Computed interface variants of a nanobody directed at the acyl carrier protein of Synechococcus sp.

The target is the acyl carrier protein from Synechococcus sp., numbered along the chain shown: MSQEILEKVRSIVAEQLSVDAAEVKPESNFQNDLGADSLDTVELVMALEEAFDIEIPDEAAEGIATVGDAVSYIQEKKG
The starting binder is a nanobody, numbered sequentially rather than by an antibody scheme: QVQLQESGGGLVQAGGSLRLSCTYSGQISSRALLGWFRQAPGKERETVATIRTDTGRIQYADAVKGRFTISRDNAKDTVYLEMNSLKPEDTAVYYCASLDLLPDYSLEYNWGQGTQVTVSS

A model of the two together, with the target as the first chain:
């Protein structure tokens, strides 16, 4: 797992979900652990697309439940 | 600042259809989401469907996939929500909004006033 991508994702998630960055770990579930609702999910997807200059279509977003899932997806699209 | 106005809400029987319209004035940011949100009594406001203004990418909530269609007519500064196969659980106030992406990756919301949709069984 790329540490640079993880740290950038951690920062974005902490800001978007108004949580302490220390609570944002690869195993953290956006909904269950970090409290993301349906507005947060839409906001987070857009923020990640912009930050990493990638596209996250609905099909891909369905497979992203944890912070680690997001990092893995971004690594795949950047590689 | 963007101003948004919804219309087309009303009472409809289950299985029926409605088309919501949202006319906006002012400049929509090139880095924004434009879309529809809803709030049922006693519940939090939730996303229904959005369009990214720069890419045109559409996202739908799972509960409405296959039943609702969002579309945008830039010439008329209007975004639509075609709602088919309506269910009583679709009953809510529907809001049109633009969500502008700021440099710190937060979003600035511009909400319409809302239009009531009531689906009777």
């Amino acid at each position: 797992m790329s540490q640079e991508i993880l740290e950038k994702v951690r920062s974005i998630v902490a800001e978007q979900l108004s949580v302490d960055a220390a609570e944002v770990k690869p195993e953290s579930n956006f909904q269950n652990d970090l409290g993301a609702d349906s507005l947060d999910t839409v906001e987070l997807v857009m923020a990640l697309e912009e930050a990493f200059d990638i596209e996250i279509p609905d099909e891909a977003a369905e497979g992203i439940a944890t912070v680690g899932d997001a990092v893995s997806y971004i690594q795949e699209k950047k590689g | 600042q963007v101003q948004l106005q919804e219309s087309g809400g009303g009472l409809v029987q289950a299985g029926g259809s409605l088309r919501l319209s949202c006319t906006y004035s002012g400049q929509i940011s090139s880095r924004a989401l434009l879309g529809w949100f809803r709030q049922a009594p006693g519940k939090e406001r939730e996303t229904v469907a959005t369009i990214r203004t720069d890419t045109g990418r559409i996202q739908y909530a799972d509960a409405v996939k296959g039943r609702f269609t969002i579309s945008r007519d830039n010439a008329k500064d209007t975004v639509y929500l075609e709602m088919n196969s309506l269910k009583p659980e679709d009953t809510a106030v529907y809001y049109c909004a633009s969500l502008d992406l700021l440099p710190d990756y937060s979003l600035e919301y511009n909400w319409g006033q809302g239009t009531q949709v009531t689906v009777s069984s």
All structures here are computer models, and every effect on binding is a prediction read from those models, not a measurement.

By the model's reckoning, the variant carrying Leu101 to Val and Tyr109 to Phe is about as good a binder as the starting design, which remains the baseline. Both mutations lie in CDR3. Leu101 packs against the target's Met46 and Glu50, and Val keeps both contacts. Tyr109 packs on the target's Glu43 and hydrogen-bonds to it; Phe cannot form that bond but packs on the target's Leu39 as well as Glu43. The added nonpolar contact may offset the lost hydrogen bond.

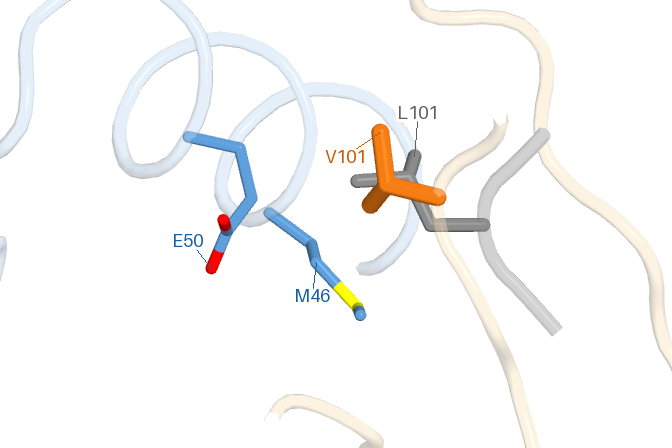
Close-up of Leu101 to Val, with the old side chain in gray, the new one in orange and target residues Met46 and Glu50 in blue. Here and below, any dashes link polar atoms that lie close in one sampled model; the text follows the consensus of the predictions, so the two can differ.

Mutating Leu33 to Ile and Tyr105 to Phe together has a clear computed effect on this binder: it lowers affinity by a large margin, and the baseline stands. Leu33, in CDR1, packs on the target's Met46. Tyr105, in CDR3, packs on the target's Glu50 and Ala51, while its backbone hydrogen-bonds to the target's Gln16. The variant has no reliably modelled interface. Both replacements are conservative, so the old contacts do not explain the size of the loss, nor which mutation causes it.

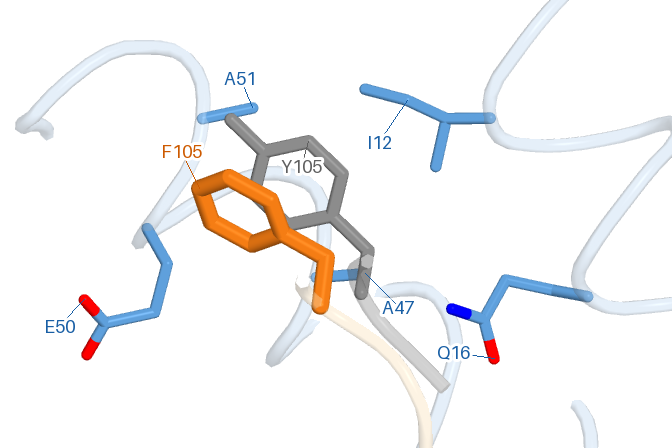
Close-up of Tyr105 to Phe, with target residues Ile12, Gln16, Ala47, Glu50 and Ala51.

As a variant of the baseline, the combination of Ala32 to Ser, Gln59 to Leu and Tyr109 to Arg is predicted to be a stronger binder of the target, and it becomes the new baseline. In CDR1, residue 32 only grazes the target's Met46 before and after. In CDR2, Gln59 packs on the target's Asp58, whereas Leu59 packs on the target's Ser38 and Leu39. In CDR3, Arg109 replaces Tyr109's hydrogen bond to the target's Glu43 with a salt bridge. The whole pose also shifts: binder Arg31 now reaches the target's Glu49 as well as Glu50, and framework Thr47 loses its hydrogen bonds to the target's Ser38. Pairing a positive side chain with acidic Glu43 plausibly helps, but the three mutations share the credit.

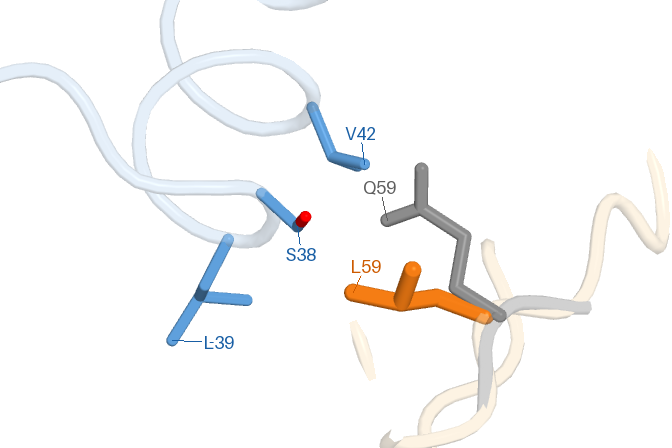
Close-up of Gln59 to Leu, the old binder laid onto the new pose, with target residues Ser38, Leu39 and Val42.

By the model's reckoning, the variant with Leu33 to Phe, Arg52 to Trp and Leu59 to Asn is a far weaker binder than the baseline, which is kept. In the baseline, Leu33 packs on the target's Val42 and Met46. Arg52, in CDR2, packs on the same two residues and forms a salt bridge with the target's Glu49; Leu59 packs on Ser38 and Leu39. None of the replacements can be placed with confidence. Trp carries no charge to pair with Glu49, which may contribute, but the three effects cannot be separated.

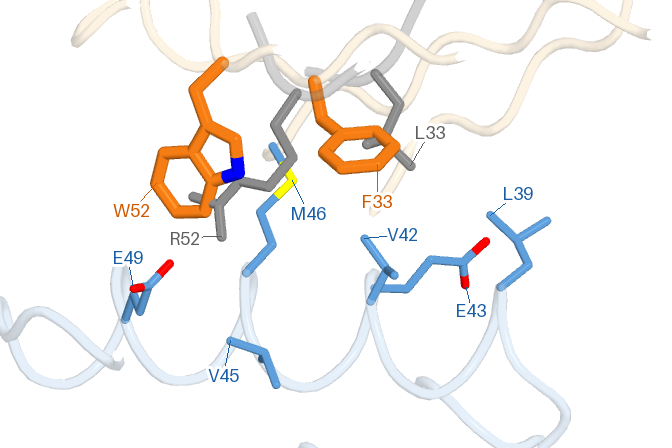
Close-up of Arg52 to Trp and Leu33 to Phe, with target residues Leu39, Val42, Glu43, Val45, Met46 and Glu49.

The modelled effect of Arg57 to Lys on this binder is to leave affinity about unchanged, so the baseline stays. In CDR2, Arg57 packs on the target's Asp58, forms a salt bridge with it, and hydrogen-bonds through its side chain to the backbone of the target's Ile56. Lys57 makes no steady contact with the target. The lost contacts therefore seem to add little to predicted binding.

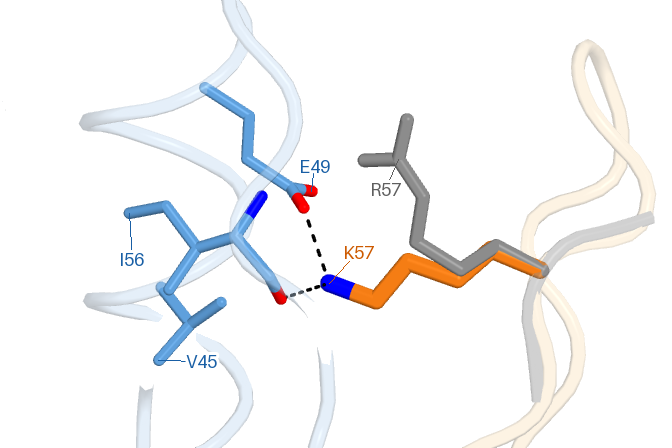
Close-up of Arg57 to Lys, the old binder laid onto the new pose, with target residues Val45, Glu49 and Ile56.

As a variant of the baseline, Leu33 to Arg with Arg57 to Lys is predicted to be a much weaker binder of the target, and the baseline is unchanged. Since Arg57 to Lys alone is neutral, the loss points to Arg33. Leu33 sits against the target's Val42 and Met46, and the model offers no trustworthy placement for its replacement. A charged side chain is probably poorly suited to these nonpolar neighbors.

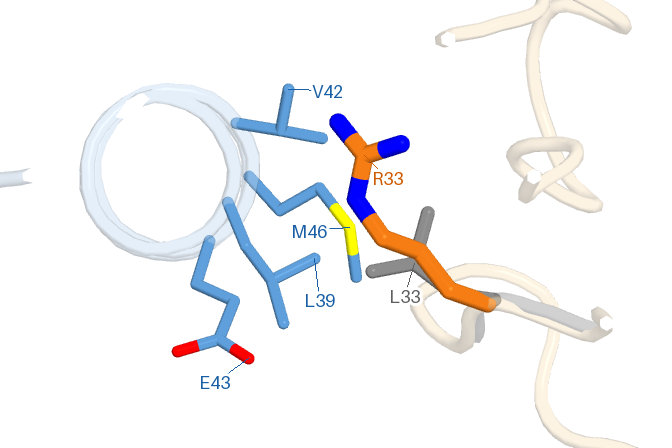
Close-up of Leu33 to Arg, the variant laid onto the earlier design's pose, with target residues Leu39, Val42, Glu43 and Met46.

By the model's reckoning, the variant with Leu59 to Ile and Leu101 to Gly is a far weaker binder than the baseline, which carries on. Leu59 packs on the target's Ser38 and Leu39, and Leu101 on the target's Met46, Ala47 and Glu50. The variant's own contacts are too uncertain to read. Gly has no side chain with which to replace Leu101's packing, a likely handicap, though the part played by Ile59 is not isolated.

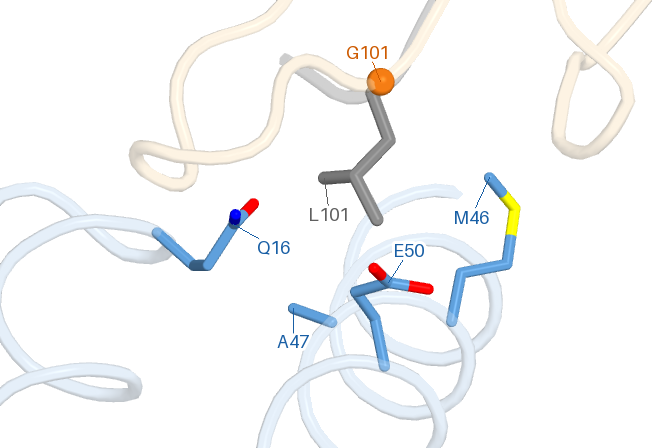
Close-up of Leu101 to Gly, the variant laid onto the earlier design's pose, with target residues Gln16, Met46, Ala47 and Glu50.

The expected effect of Leu33 to Ile and Leu59 to Tyr on this binder is to lower affinity, and the baseline is retained. The mutations replace Leu33's packing on the target's Val42 and Met46 and Leu59's packing on Ser38 and Leu39, but no dependable pose shows what takes their place. Tyr is bulkier than Leu and may not fit the space at position 59; the pair leaves this untested.

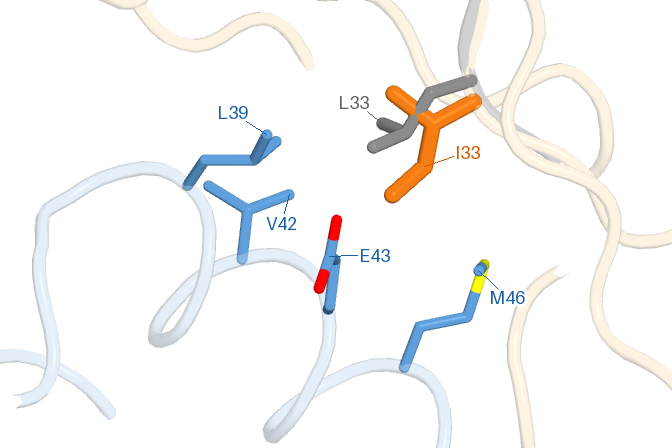
Close-up of Leu33 to Ile, with target residues Leu39, Val42, Glu43 and Met46.

As a variant of the baseline, the combination of Leu33 to Gln, Tyr105 to Phe and Leu107 to Ile is predicted to be a much weaker binder of the target, so the baseline holds. Leu33 packs on the target's Val42 and Met46, Tyr105 on Glu50 and Ala51, and Leu107, in CDR3, on Glu43. Tyr105 also bonds to the target's Gln16 through its backbone. The new interface is not resolved with confidence. Polar Gln is a doubtful match for the nonpolar surface facing position 33, but no single mutation can be held responsible.

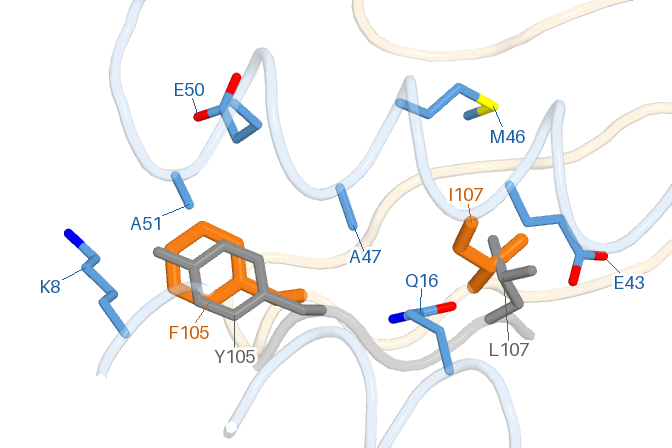
Close-up of Tyr105 to Phe and Leu107 to Ile, with target residues Lys8, Gln16, Glu43, Met46, Ala47, Glu50 and Ala51.

By the model's reckoning, the variant with Arg57 to Glu and Tyr105 to Lys is a far weaker binder than the baseline, which remains in place. Arg57 holds the target's Asp58 and the backbone of Ile56; Tyr105 packs on the target's Glu50 and Ala51 and contacts Gln16 through its backbone. Neither replacement has a credible modelled position. Lys lacks the aromatic ring that Tyr105 packs with, a possible reason for the loss, but this pair alone does not show which mutation matters.

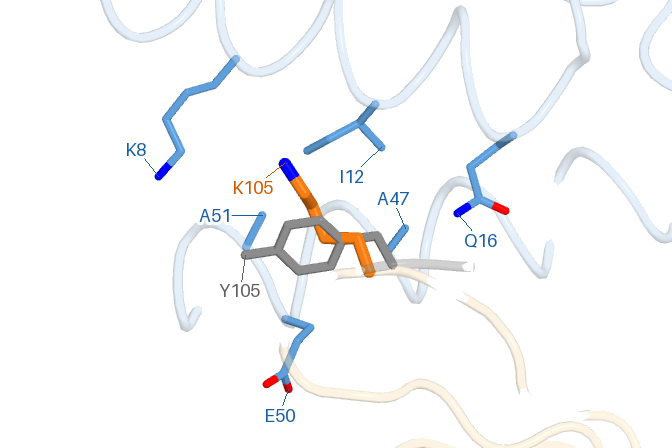
Close-up of Tyr105 to Lys, with target residues Lys8, Ile12, Gln16, Ala47, Glu50 and Ala51.

The computed effect of Arg57 to Glu alone on this binder is to keep affinity about the same, and the baseline does not change. Arg57's salt bridge with the target's Asp58 gives way to a contact between two negative side chains, and the hydrogen bond to Ile56 is gone. That this costs so little suggests position 57 has only a weak hold on predicted binding. It also shifts suspicion for the preceding pair's loss onto Lys105.

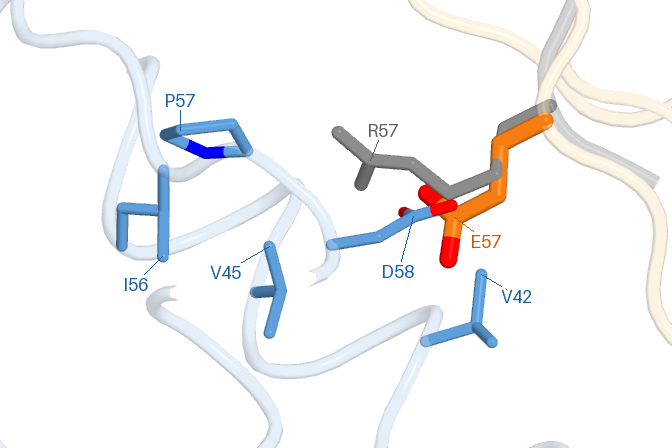
Close-up of Arg57 to Glu, with target residues Val42, Val45, Ile56, Pro57 and Asp58.

As a variant of the baseline, the combination of Leu33 to Val, Leu59 to Ile and Arg109 to Asn is predicted to be a much weaker binder of the target, and the baseline persists. Leu33 packs on the target's Val42 and Met46, Leu59 on Ser38 and Leu39, and Arg109 forms a salt bridge with Glu43. The replacements lack a secure pose. Asn is uncharged and cannot restore that salt bridge, which may matter, but the two nonpolar changes are confounded with it.

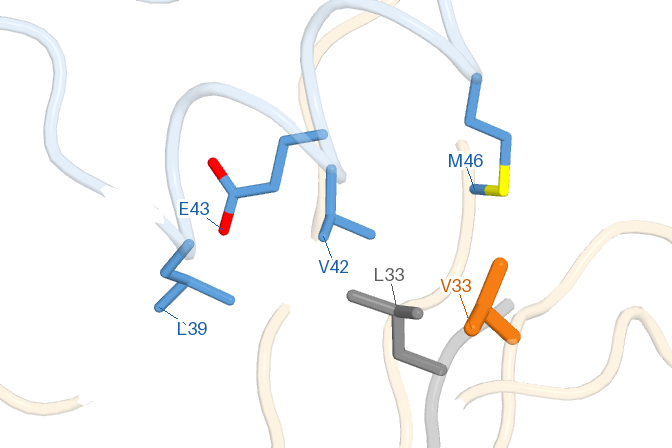
Close-up of Leu33 to Val, with target residues Leu39, Val42, Glu43 and Met46.

By the model's reckoning, the Leu33 to Met variant is a far weaker binder than the baseline, which is kept. This is a single mutation, so the predicted loss belongs to it. Leu33 packs on the target's Val42 and Met46; where Met33 would sit is unclear. Met is also nonpolar, so polarity is not the obvious problem. Its longer, more flexible side chain may simply fit less well.

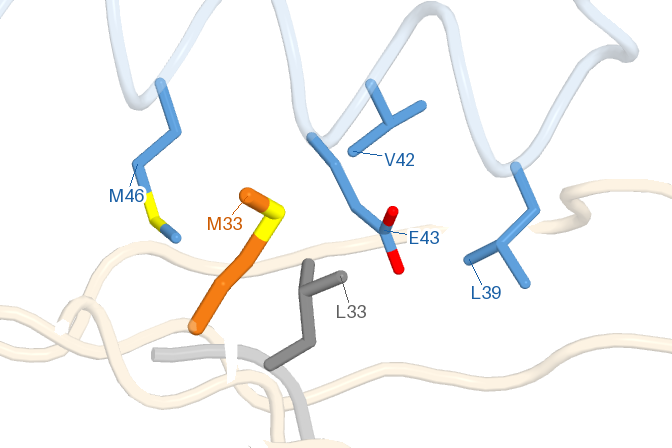
Close-up of Leu33 to Met, with target residues Leu39, Val42, Glu43 and Met46.

The predicted effect of Ser29 to Asp, Ser32 to Ala and Leu59 to Gln on this binder is to lower affinity, leaving the baseline as it was. In CDR1, Ser29 has no steady contact with the target and Ser32 only brushes Met46. Leu59 has more to lose, packing on the target's Ser38 and Leu39. The variant's pose is not dependable. Polar Gln is probably a poorer partner for Leu39, though the three changes are not separated.

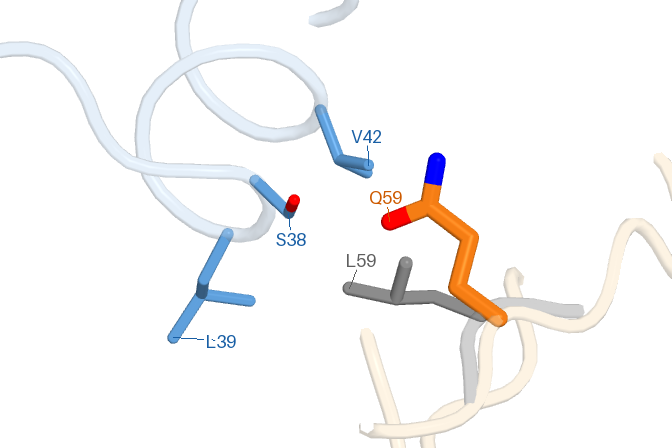
Close-up of Leu59 to Gln, the variant laid onto the earlier design's pose, with target residues Ser38, Leu39 and Val42.

As a variant of the baseline, Leu33 to Ile with Leu101 to Asp is predicted to be a much weaker binder of the target, and the baseline survives. Leu33 packs on the target's Val42 and Met46, and Leu101 on Met46, Ala47 and Glu50. No firm contacts can be assigned to the new side chains. Asp would bring a negative charge to a position beside acidic Glu50, a plausible source of the loss, but Ile33 changes at the same time.

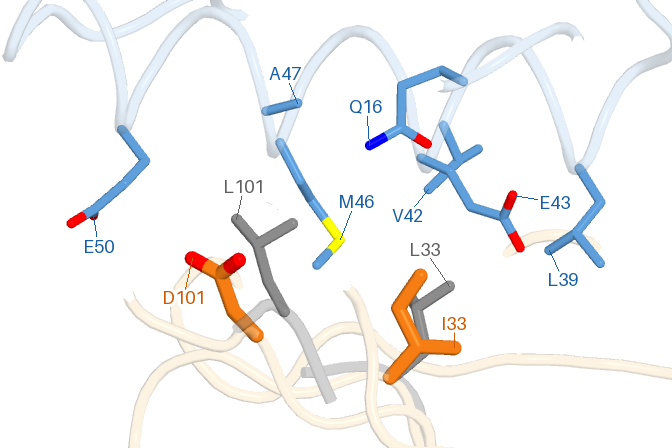
Close-up of Leu33 to Ile and Leu101 to Asp, the variant laid onto the earlier design's pose, with target residues Gln16, Leu39, Val42, Glu43, Met46, Ala47 and Glu50.

By the model's reckoning, the Arg31 to Lys variant is a stronger binder than the baseline, and it becomes the new one. In CDR1, Arg31 packs on the target's Glu49 and Glu50 and forms salt bridges with both. Lys31 keeps the positive charge, the salt bridge with Glu49 and the packing on Glu50. It makes fewer contacts than Arg, so the contacts do not explain the gain.

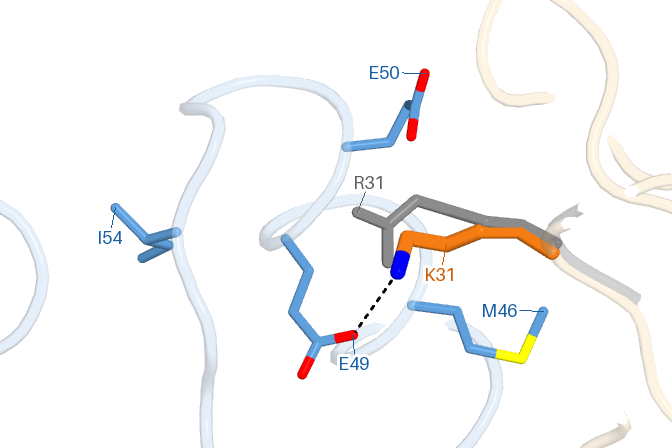
Close-up of Arg31 to Lys, with target residues Met46, Glu49, Glu50 and Ile54.

The modelled effect of Lys31 to Tyr and Leu101 to Lys on this binder is to lower affinity strongly, and the baseline with Lys31 is retained. Lys31 pairs with the target's Glu49 and packs on Glu50, while Leu101 packs on Met46, Ala47 and Glu50. The variant's interface cannot be read reliably. Tyr31 has no positive charge to offer Glu49, which may weaken binding, but the contribution of Lys101 is unknown.

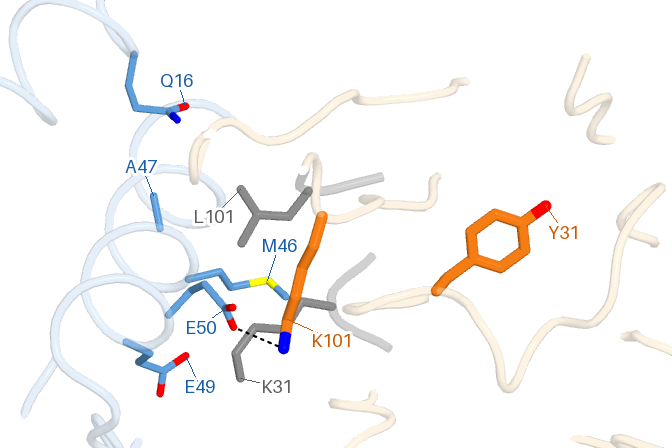
Close-up of Leu101 to Lys and Lys31 to Tyr, with target residues Gln16, Met46, Ala47, Glu49 and Glu50.

As a variant of the baseline, Leu33 to Ile with Thr55 to Asp is predicted to be a stronger binder of the target, and both mutations are carried forward. Ile33 keeps Leu33's packing on the target's Val42 and Met46 and adds Glu43. Residue 55, in CDR2, has no steady contact with the target before or after. The extra packing may help, but the gain belongs to the pair, and contacts do not reveal what Asp55 adds.

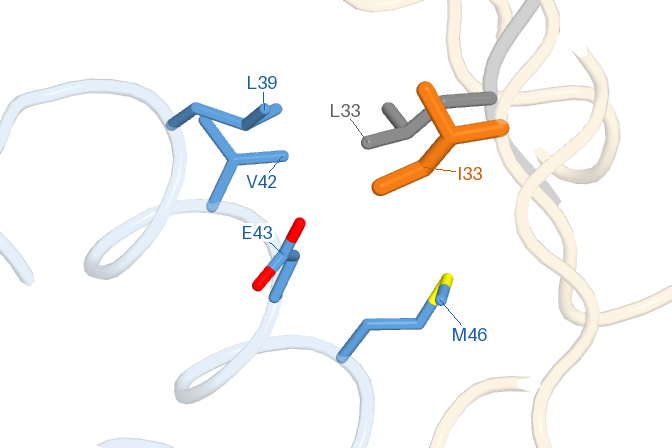
Close-up of Leu33 to Ile, with target residues Leu39, Val42, Glu43 and Met46.

This last variant is the best design overall, predicted to bind far more strongly than the starting nanobody, with moderate confidence in its modelled interface: QVQLQESGGGLVQAGGSLRLSCTYSGQISSKSILGWFRQAPGKERETVATIRTDDGRILYADAVKGRFTISRDNAKDTVYLEMNSLKPEDTAVYYCASLDLLPDYSLERNWGQGTQVTVSS

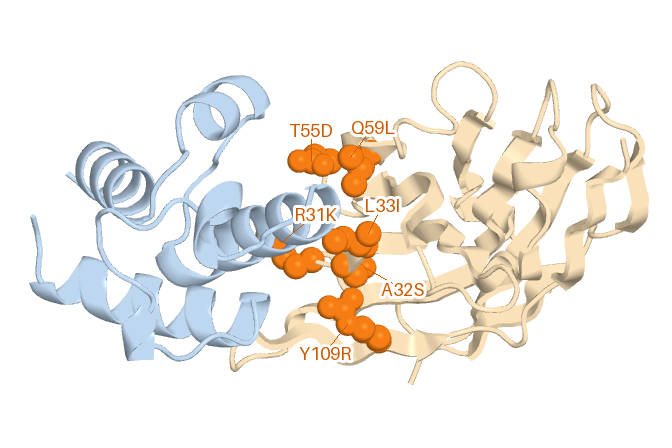
The whole final complex, with the target in pale blue, the binder in pale orange and the side chains that differ from the start as orange spheres.

Taken together, the predictions favor a binder that places compact nonpolar side chains on the target's Leu39, Val42 and Met46, and positive ones beside its acidic residues. At position 33, Leu and Ile both appear in good designs, although Ile also appears in failed combinations; Met is disfavored on its own, and Arg by comparison with its neutral partner mutation. Positions 31, 52 and 109 favor positive charge facing Glu49 and Glu43. Lys is preferred to Arg at 31, while the evidence at 52 and 109 comes only from combined changes. Leu suits position 59, where Ile, Asn, Gln and Tyr occur only in weaker combinations. At 101, Leu or Val is acceptable, and Gly, Asp and Lys are best avoided, with the same caveat. Tyr105 is worth keeping: Lys there appears harmful, while Phe is never tested alone. Position 57 is permissive, tolerating Arg, Lys or Glu, so effort is better spent elsewhere.